Refining a Minibinder Against an HP Domain-Containing Protein

A tryptophan on a helix is the most distinctive feature of this binding site. It offers a broad aromatic face with an alanine and a valine close by, a surface on which a binder can rest both greasy and polar side chains. The target is an HP domain-containing protein from Euteleostomi, and the sequence used here may be one domain of it. The binder is a minibinder of 76 residues with three helices. No binder described here was ever made or tested; the structures and the binding effects alike are computed.

Target sequence: MFPSWEHTEDVAEITEMDTEVSNQITLVEDVLAKLCKTIYPLADLLARPLPEGVHPLKLEIYLTDEDFEFALDMTRDEYNTLPAWKQVNLKKAKGLF
Starting binder sequence: NVKERIREAFREIMREARRELDDDHAEFIRDMIERAEEVIEAQENESIIEIYFNVTIAIIKKMFRDMKKDARKSRR

Predicted complex (target, then binder):
């Protein structure tokens, strides 16, 4: 039924640290913090190539709340209410995808 | 080779996306994969590659499930 990529054991380990989908997102941020800094200037995230260690699907997590609102024209809380495909479209429009 | 296994996994995801999602949603998944592949292909450290891949999979799993739910509602 599901493809083999949904059975990746490393994802299961991340999920074990996360009891809910929202907690899984938080644990993703913790994992990504091990690769690089947790905050970058907006200009660095708009430039290419991206800073080393930054995950390209989650550029918005590296912004201060101030830069987040400036770049995406909404608060982080408002953004988190959007369906995932709208989040991607917004990031595409603002150069963060 | 870790990168070859990752490429195979992403191809599998695209096959599933084309089977289970409409064209617009499948294209979103393709865009996400392309973005992740650019970073993964540039990496040489296997531990870092695995972290990028696992995070990418977690993100795509969530989006895939959200899109499948939306697609079912739209078709029904």
């Amino acid at each position: 039924m599901f493809p083999s990529w949904e059975h990746t054991e490393d994802v299961a380990e991340i999920t074990e640290m996360d009891t809910e989908v929202s907690n899984q997102i938080t644990l993703v941020e913790d994992v990504l913090a091990k690769l690089c800094k947790t905050i970058y200037p907006l200009a660095d995230l708009l430039a290419r190539p991206l800073p080393e260690g930054v995950h390209p699907l989650k550029l918005e997590i590296y912004l201060t709340d101030e830069d987040f609102e400036f770049a995406l024209d909404m608060t982080r809380d408002e953004y988190n209410t959007l369906p995932a495909w709208k989040q991607v479209n917004l990031k595409k429009a603002k150069g963060l995808f | 080779n870790v990168k070859e296994r990752i490429r195979e996994a992403f191809r599998e995801i695209m096959r599933e996306a084309r089977r289970e999602l409409d064209d617009d949603h499948a294209e979103f998944i393709r865009d996400m994969i392309e973005r992740a592949e650019e970073v993964i292909e540039a990496q040489e450290n296997e531990s870092i590659i695995e972290i990028y891949f696992n995070v990418t999979i977690a993100i795509i799993k969530k989006m895939f499930r959200d899109m499948k739910k939306d697609a079912r509602k739209s078709r029904r």

The tryptophan is the target's Trp85, which shares its helix with Ala84, Val88, Asn89 and Lys92. Beside it lie the loop from Gly53 to Lys58 and, near the chain's end, Phe97. Further helices supply Val28, Leu32 and Leu35, and another stretch holds Trp5, Glu9 and Asp10. In the starting model, the binder's Phe28 covered Trp85, Val88 and Asn89, its Asp31 formed a salt bridge with Lys92, and its Tyr52 gripped the loop. Each round made two swaps in the working design, which changed only when a variant was predicted to bind better.

The first round combined M32R, on helix 2, with K61I, on helix 3. Engagement of the target by the M32R/K61I variant was predicted to wane severely, and the working design stayed as it was. Met32 had rested on the target's Leu57 and Phe97, while Lys61 had touched Trp5 and Glu6 and hydrogen-bonded to the backbone of Glu6. The variant had no reliable modelled pose, so its new contacts cannot be read. A likely factor is the charge that Arg32 brought to a greasy spot, but the two swaps were not separated.

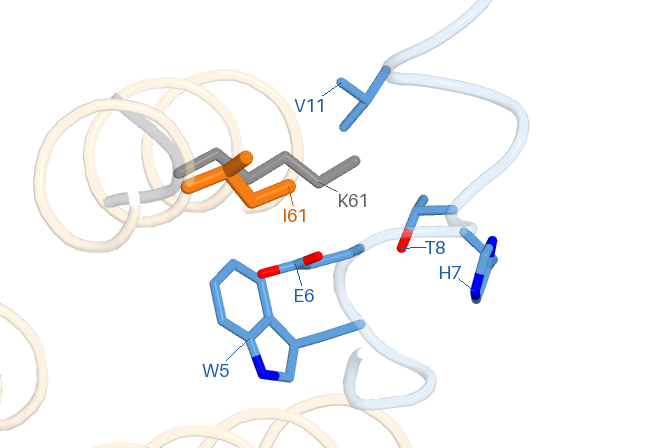
K61I laid onto the earlier design's pose, with the old side chain in gray, the new one in orange and the target's Trp5, Glu6, His7, Thr8 and Val11 in blue. Here and below, any dashes link polar atoms that lie close in one sampled model; the discussion ignores those that don't recur across predictions.

The next round paired I51V and N54Y, both on helix 3. With I51V/N54Y introduced, the computed verdict for binding was no real change, and neither swap was kept. Val51 still met the target's Leu35, as Ile51 had. Asn54 had only grazed Thr8 and Asp10, whereas Tyr54 lay against Pro3. The pose shifted, and the binder's Arg65 reached Asp18. Valine is smaller than isoleucine but equally greasy, which may be why the contact with Leu35 survived.

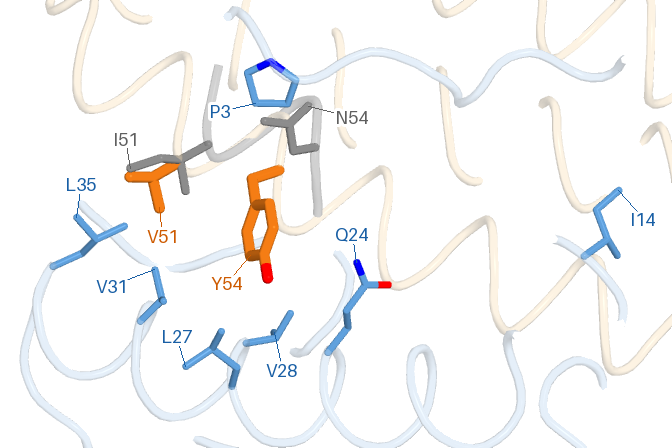
I51V and N54Y, with the target's Pro3, Ile14, Gln24, Leu27, Val28, Val31 and Leu35.

Two helix 1 positions came next, with I13L and E20I. With I13L/E20I engineered into the binder, the target was expected to find it a looser partner, so the working design was retained. Leu13 still packed against the target's Trp5, and residue 20 had no steady target contact before or after. The pose moved, however, and the binder's Ile51 lost its hold on Leu35. That loss may have contributed, but the contacts do not show which swap caused it.

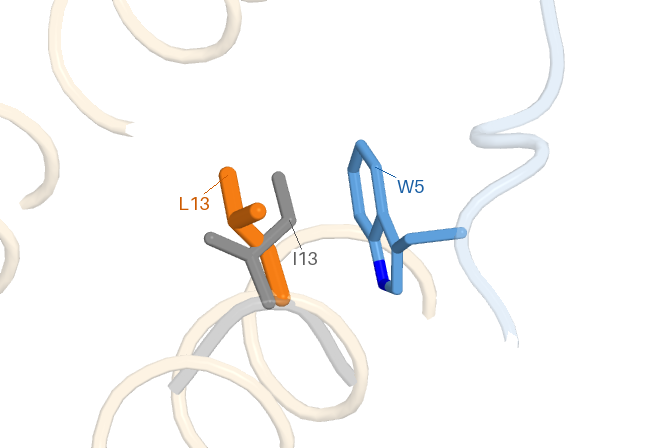
I13L, with the old binder laid onto the new pose and the target's Trp5 shown.

R35I, on helix 2, was then joined with D70E, near the end of helix 3. Carrying R35I/D70E, the binder was probably a much weaker one than the working design, and both swaps were set aside. Arg35 had lain along the target's Pro56, Leu57 and Phe97, and Asp70 had only brushed Trp85. No dependable pose was predicted for the variant. Isoleucine is shorter than arginine and has no charge, but without a pose the cause remains open.

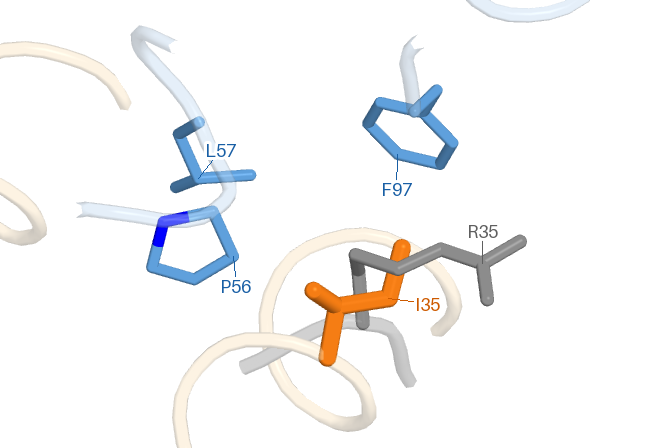
R35I, with the target's Pro56, Leu57 and Phe97.

The following round tried I13Y on helix 1 and F28R on helix 2. Engagement of the target by the I13Y/F28R variant was predicted to fall away steeply, and the working design did not change. Ile13 had packed on the target's Trp5, and Phe28 on Trp85, Val88 and Asn89. Again the model gave no trustworthy placement. Replacing an aromatic ring with a charged arginine probably suited the largely greasy surface of Trp85 and Val88 poorly, though I13Y may also have contributed.

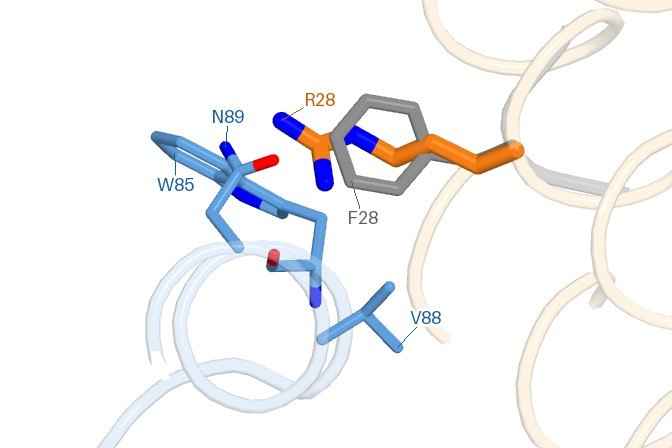
F28R laid onto the earlier design's pose, with the target's Trp85, Val88 and Asn89.

F28L, on helix 2, was next combined with D66E, on helix 3. With F28L/D66E introduced, the computed verdict for binding was a large improvement, and both swaps were carried forward. Leu28 kept the contacts with the target's Trp85 and Val88 but gave up Asn89. Asp66 had only skimmed Ala84, whereas the side chain of Glu66 hydrogen-bonded to that residue's backbone. The pose shifted, and Arg35 lost Leu57. Glutamate's extra length plausibly helped it reach Ala84, but the gain cannot be divided between the swaps.

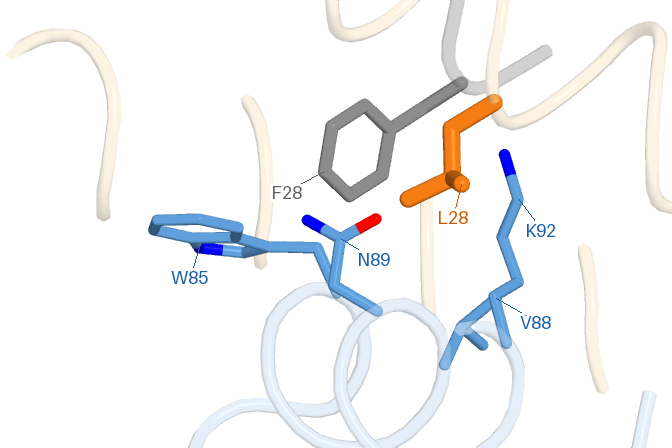
F28L, with the target's Trp85, Val88, Asn89 and Lys92.

To this new working design the next round added R35Y and Y52H. With R35Y/Y52H engineered into the binder, the target was expected to find it a far looser partner, and neither was retained. Tyr35 kept the target's Pro56 and Phe97 and hydrogen-bonded to Arg48, but Arg35's bond to the backbone of Phe97 was gone. Tyr52's side chain had bonded to the backbones of Gly53 and Val54. His52 lost those bonds, keeping its packing on His55 and its own backbone's bond to that residue. New contacts from Met32, Val55 and Thr56 did not make up the difference. Histidine seems to have replaced only part of tyrosine's grip.

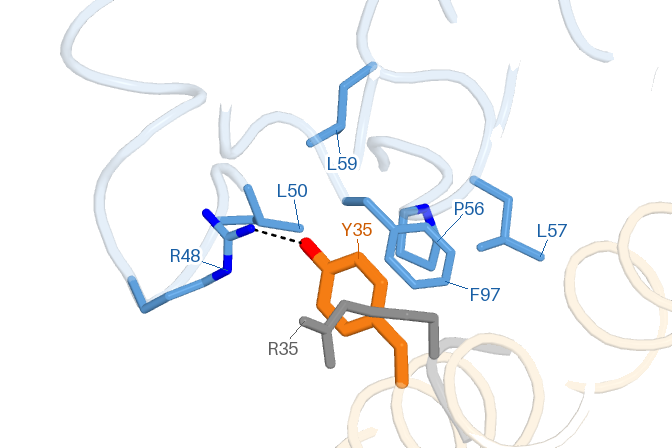
R35Y, with the target's Arg48, Leu50, Pro56, Leu57, Leu59 and Phe97.

Position 52 was changed again, this time by Y52R together with E66D. Carrying Y52R/E66D, the binder was probably a much weaker one than the working design, which therefore stood. Arg52's side chain did bond to the backbones of the target's Gly53 and Val54, but the packing on His55 and the backbone bond to it were lost. Asp66 fell back to grazing Ala84. Lys62 gained Ile25 and Arg65 gained Val21. Arginine lacks tyrosine's aromatic ring, and the shorter Asp66 may also have cost something.

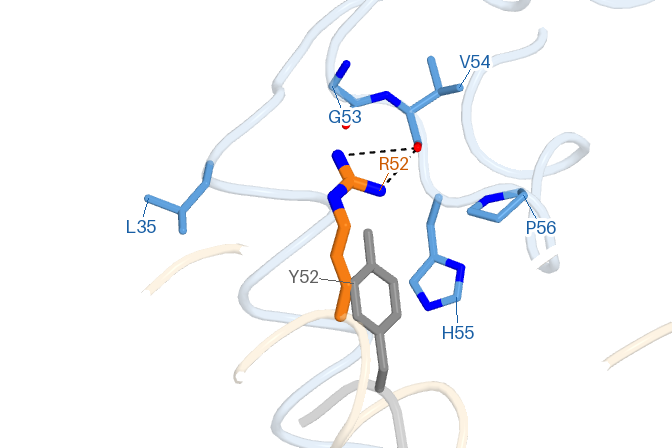
Y52R, with the target's Leu35, Gly53, Val54, His55 and Pro56.

E16L, on helix 1, and F53Y, on helix 3, made up the next pair. Engagement of the target by the E16L/F53Y variant was predicted to persist essentially unchanged, and the working design was left alone. Glu16 had packed on the target's Trp5, while Leu16 had no steady contact; residue 53 had none in either version. The pose shifted, and Tyr52 lost its packing on Gly53 and its hydrogen bond to that residue's backbone. The contacts do not explain why these losses carried no predicted cost.

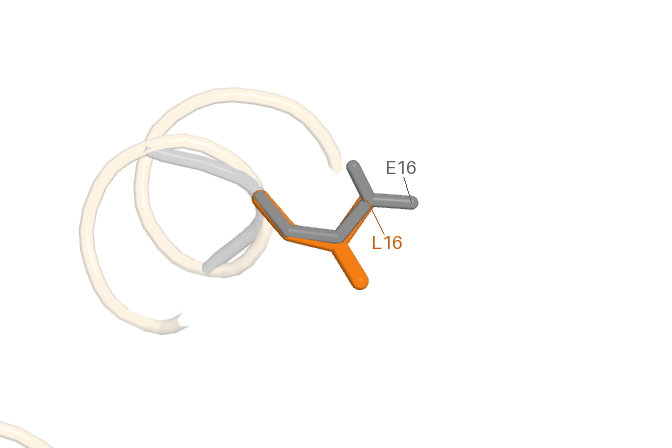
E16L, with the old binder laid onto the new pose and no target residue close enough to be drawn.

The same helix 1 position was then altered by E16R, alongside D70E on helix 3. With E16R/D70E introduced, the computed verdict for binding was improvement, and both entered the working design. Arg16 left the target's Trp5 and came loosely near Glu9 and Asp10. Glu70 packed on Trp85 and hydrogen-bonded to it, where Asp70 had only brushed it. Tyr52 also gained packing on Val54. Arginine's positive charge plausibly suits that acidic corner better than glutamate's negative one, but the two swaps share the credit.

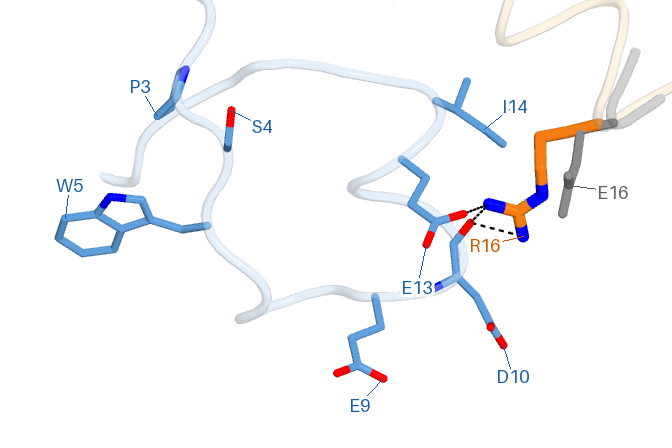
E16R, with the target's Pro3, Ser4, Trp5, Glu9, Asp10, Glu13 and Ile14.

More positive charge came with E12R, on helix 1, and Q43R, in a loop. With E12R/Q43R engineered into the binder, the target was expected to find it a looser partner, so both were dropped. Arg12 made no steady target contact, while Arg43 formed a salt bridge with the target's Glu52. Meanwhile Ile51 lost Leu35 and Val55 lost Leu32. The loss of greasy contacts may have outweighed the new salt bridge.

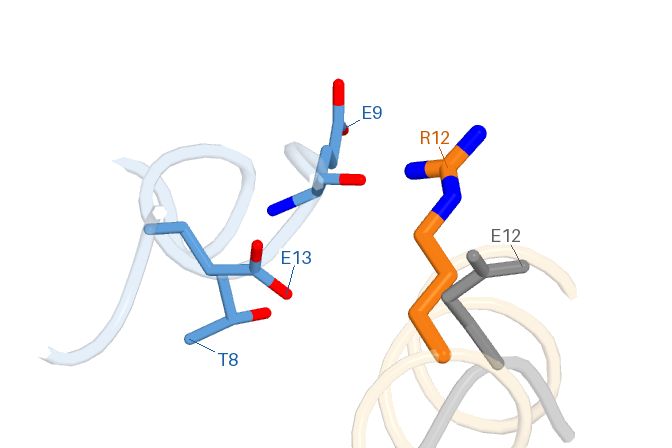
E12R, with the target's Thr8, Glu9 and Glu13.

V39Y, on helix 2, was tested with I59E, on helix 3. Carrying V39Y/I59E, the binder was probably a much weaker one than the working design, and neither swap survived. Tyr39 kept the target's Pro56 and added Leu50 and Val54. Glu59 still packed on Leu57 and Lys58 and gained a salt bridge with Lys58. Ile48 and Tyr52 also picked up Val31. Against this, Arg35 came near the like-charged Arg48, Asp31 lost Phe97, Ile51 lost Leu35, and Tyr52's side chain lost its bond to the backbone of Val54. These distant losses probably outweighed the local gains.

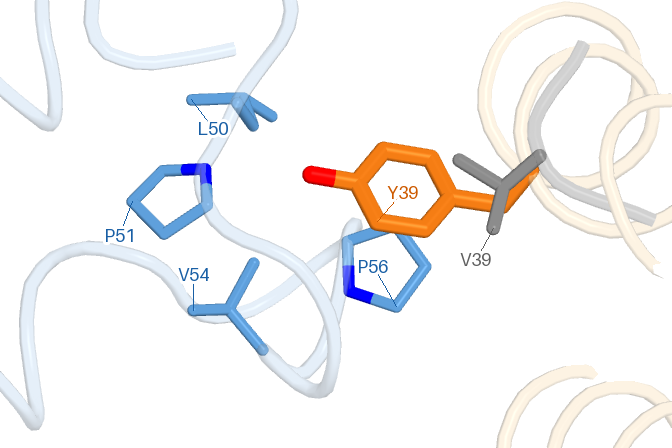
V39Y, with the old binder laid onto the new pose and the target's Leu50, Pro51, Val54 and Pro56.

E12R returned beside V55L, on helix 3. Engagement of the target by the E12R/V55L variant was predicted to wane greatly, leaving the working design in place. Arg12 again found no steady contact. Val55 had packed on the target's Val28, Leu32 and His55, but Leu55 lost Leu32. Elsewhere, Arg35 lost Pro56, Ile51 lost Leu35, and Glu70 lost its hydrogen bond to Trp85. Leucine's greater size may have disturbed the fit.

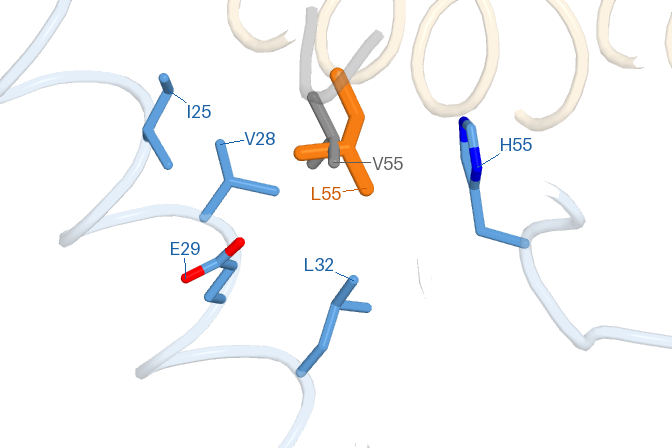
V55L, with the target's Ile25, Val28, Glu29, Leu32 and His55.

The next round set V55L beside V39Y. With V39Y/V55L introduced, the computed verdict for binding was severe impairment, and both were rejected. Leu55 now kept the target's Leu32 and His55 but lost Val28, while Tyr39 stayed on Pro56. Ile57 gained Ile14 as Ile51 lost Leu35. Leucine had once more held only two of valine's three contacts, which again suggests a poor match in size.

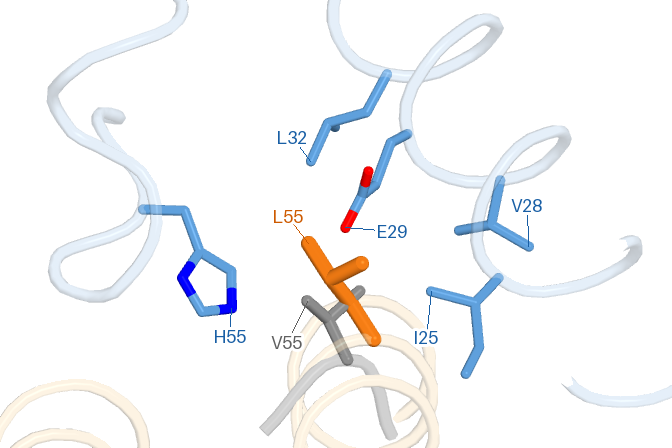
V55L in the variant that also carried V39Y, with the target's Ile25, Val28, Glu29, Leu32 and His55.

R35L, on helix 2, was paired with I48V, on helix 3. With R35L/I48V engineered into the binder, the target was expected to find it a looser partner, and the working design was kept. Leu35 packed on the target's Pro56 and Phe97, as Arg35 had, and added Leu57. Val48 lost a faint touch on Leu35, Ile51 lost its packing there, and Tyr52's side chain lost its bond to the backbone of Gly53. A greasier residue 35 was evidently not enough to offset the other changes.

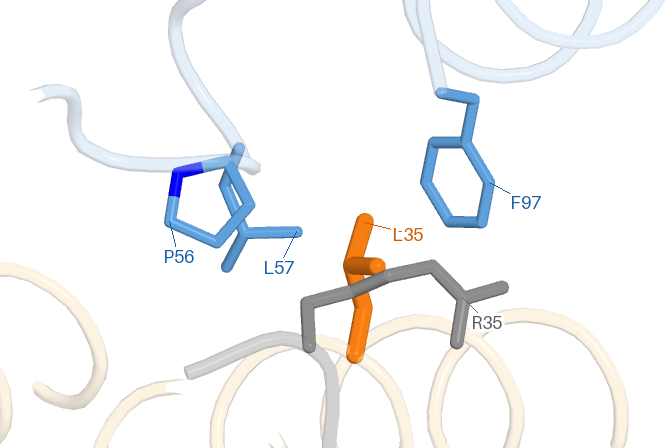
R35L, with the target's Pro56, Leu57 and Phe97.

V39Y was then combined with M63V, on helix 3. Carrying V39Y/M63V, the binder was probably a weaker one than the working design, so neither was adopted. Tyr39 still sat on the target's Pro56. Val63 kept Ala84 and Trp85 but lost Val88, which Met63 had also covered. Lys62 gained Ala84, and Glu70 lost its hydrogen bond to Trp85. Valine's shorter side chain plausibly covers less of this surface.

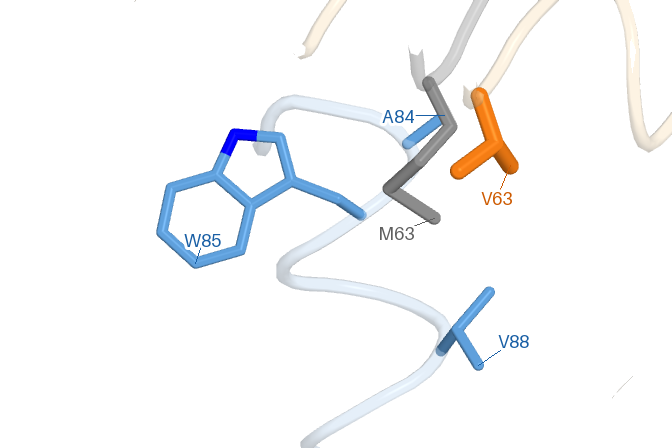
M63V, with the target's Ala84, Trp85 and Val88.

M63V appeared again, now with Q43R in the loop. Engagement of the target by the Q43R/M63V variant was predicted to wane, and the working design held. Val63 once more lost the target's Val88 while keeping Ala84 and Trp85. Arg43 only skimmed Glu52 and Gly53, and Tyr52 lost its packing on Val54. The smaller side chain at position 63 is again a plausible contributor.

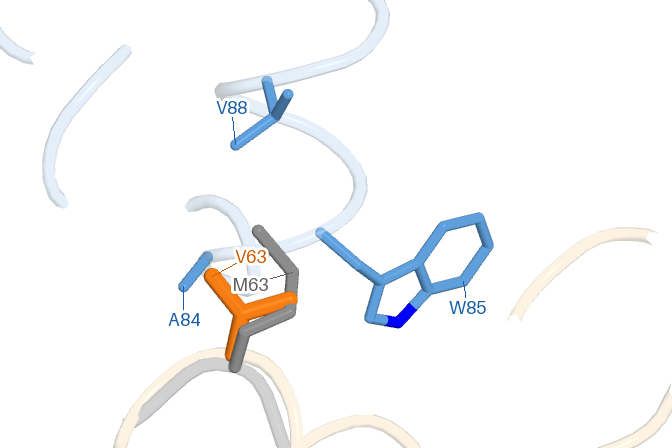
M63V in the variant that also carried Q43R, with the old binder laid onto the new pose and the target's Ala84, Trp85 and Val88.

R5S, on helix 1, was joined with E70D, on helix 3. With R5S/E70D introduced, the computed verdict for binding was impairment, and both were discarded. Arg5 had packed on the target's Phe2, whereas Ser5 touched nothing steadily. Asp70 lost the packing and hydrogen bond that Glu70 had made with Trp85, and only brushed that residue and Pro83. Both replacements are shorter, which may explain the lost reach, but their separate costs are unknown.

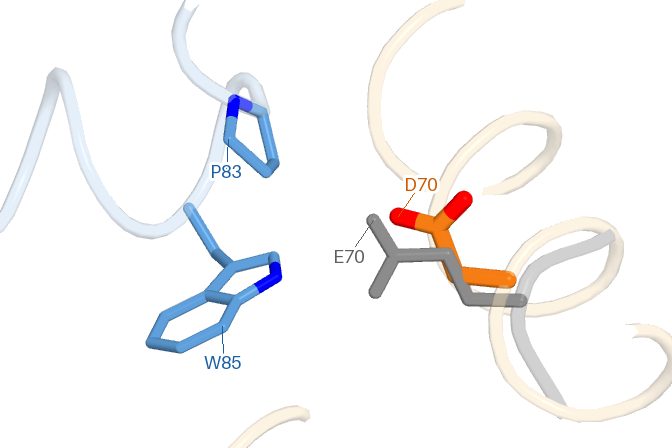
E70D, with the old binder laid onto the new pose and the target's Pro83 and Trp85.

The best design overall was therefore the one reached with E16R/D70E, which also carried F28L/D66E. It was predicted to bind far better than the starting binder.

Final binder sequence: NVKERIREAFREIMRRARRELDDDHAELIRDMIERAEEVIEAQENESIIEIYFNVTIAIIKKMFREMKKEARKSRR

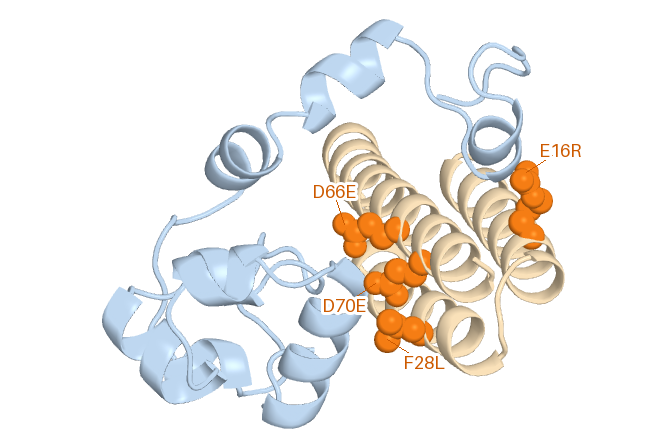
The whole final complex, with the target in pale blue, the binder in pale orange and the side chains that differ from the start as orange spheres.

Around the target's Trp85, the predictions favor a greasy residue at binder position 28, where leucine served well and arginine came with a collapse. They also favor methionine at 63, whose replacement by valine accompanied weaker predicted binding twice, and glutamate at 66 and 70, where aspartate made poorer contacts. Next to this patch, Asp31 pairs with Lys92, a sensible match of charges that was never tested by a swap.

Along the target's loop, the predictions favor tyrosine at position 52, since neither histidine nor arginine preserved all its contacts. Toward Pro56, Leu57 and Phe97, they favor methionine at 32, arginine at 35 and valine at 39. Isoleucine, tyrosine and leucine at 35 all came with losses, as did tyrosine at 39 in three different pairings. In the greasy groove formed by Val28, Leu32 and Leu35, valine suits position 55 better than leucine, while position 51 seems to accept either isoleucine or valine.

Near the target's Glu9 and Asp10, arginine at 16 is favored, though its contacts are loose and its benefit was never separated from that of Glu70. What the predictions advise against is charge on the greasy patches at 28 and 32, extra bulk at 55, shortened side chains at 63 and 70, and trust in a single new salt bridge when packing is lost elsewhere. Because every round changed two residues at once, each of these lessons is a well-supported guess, not an isolated effect.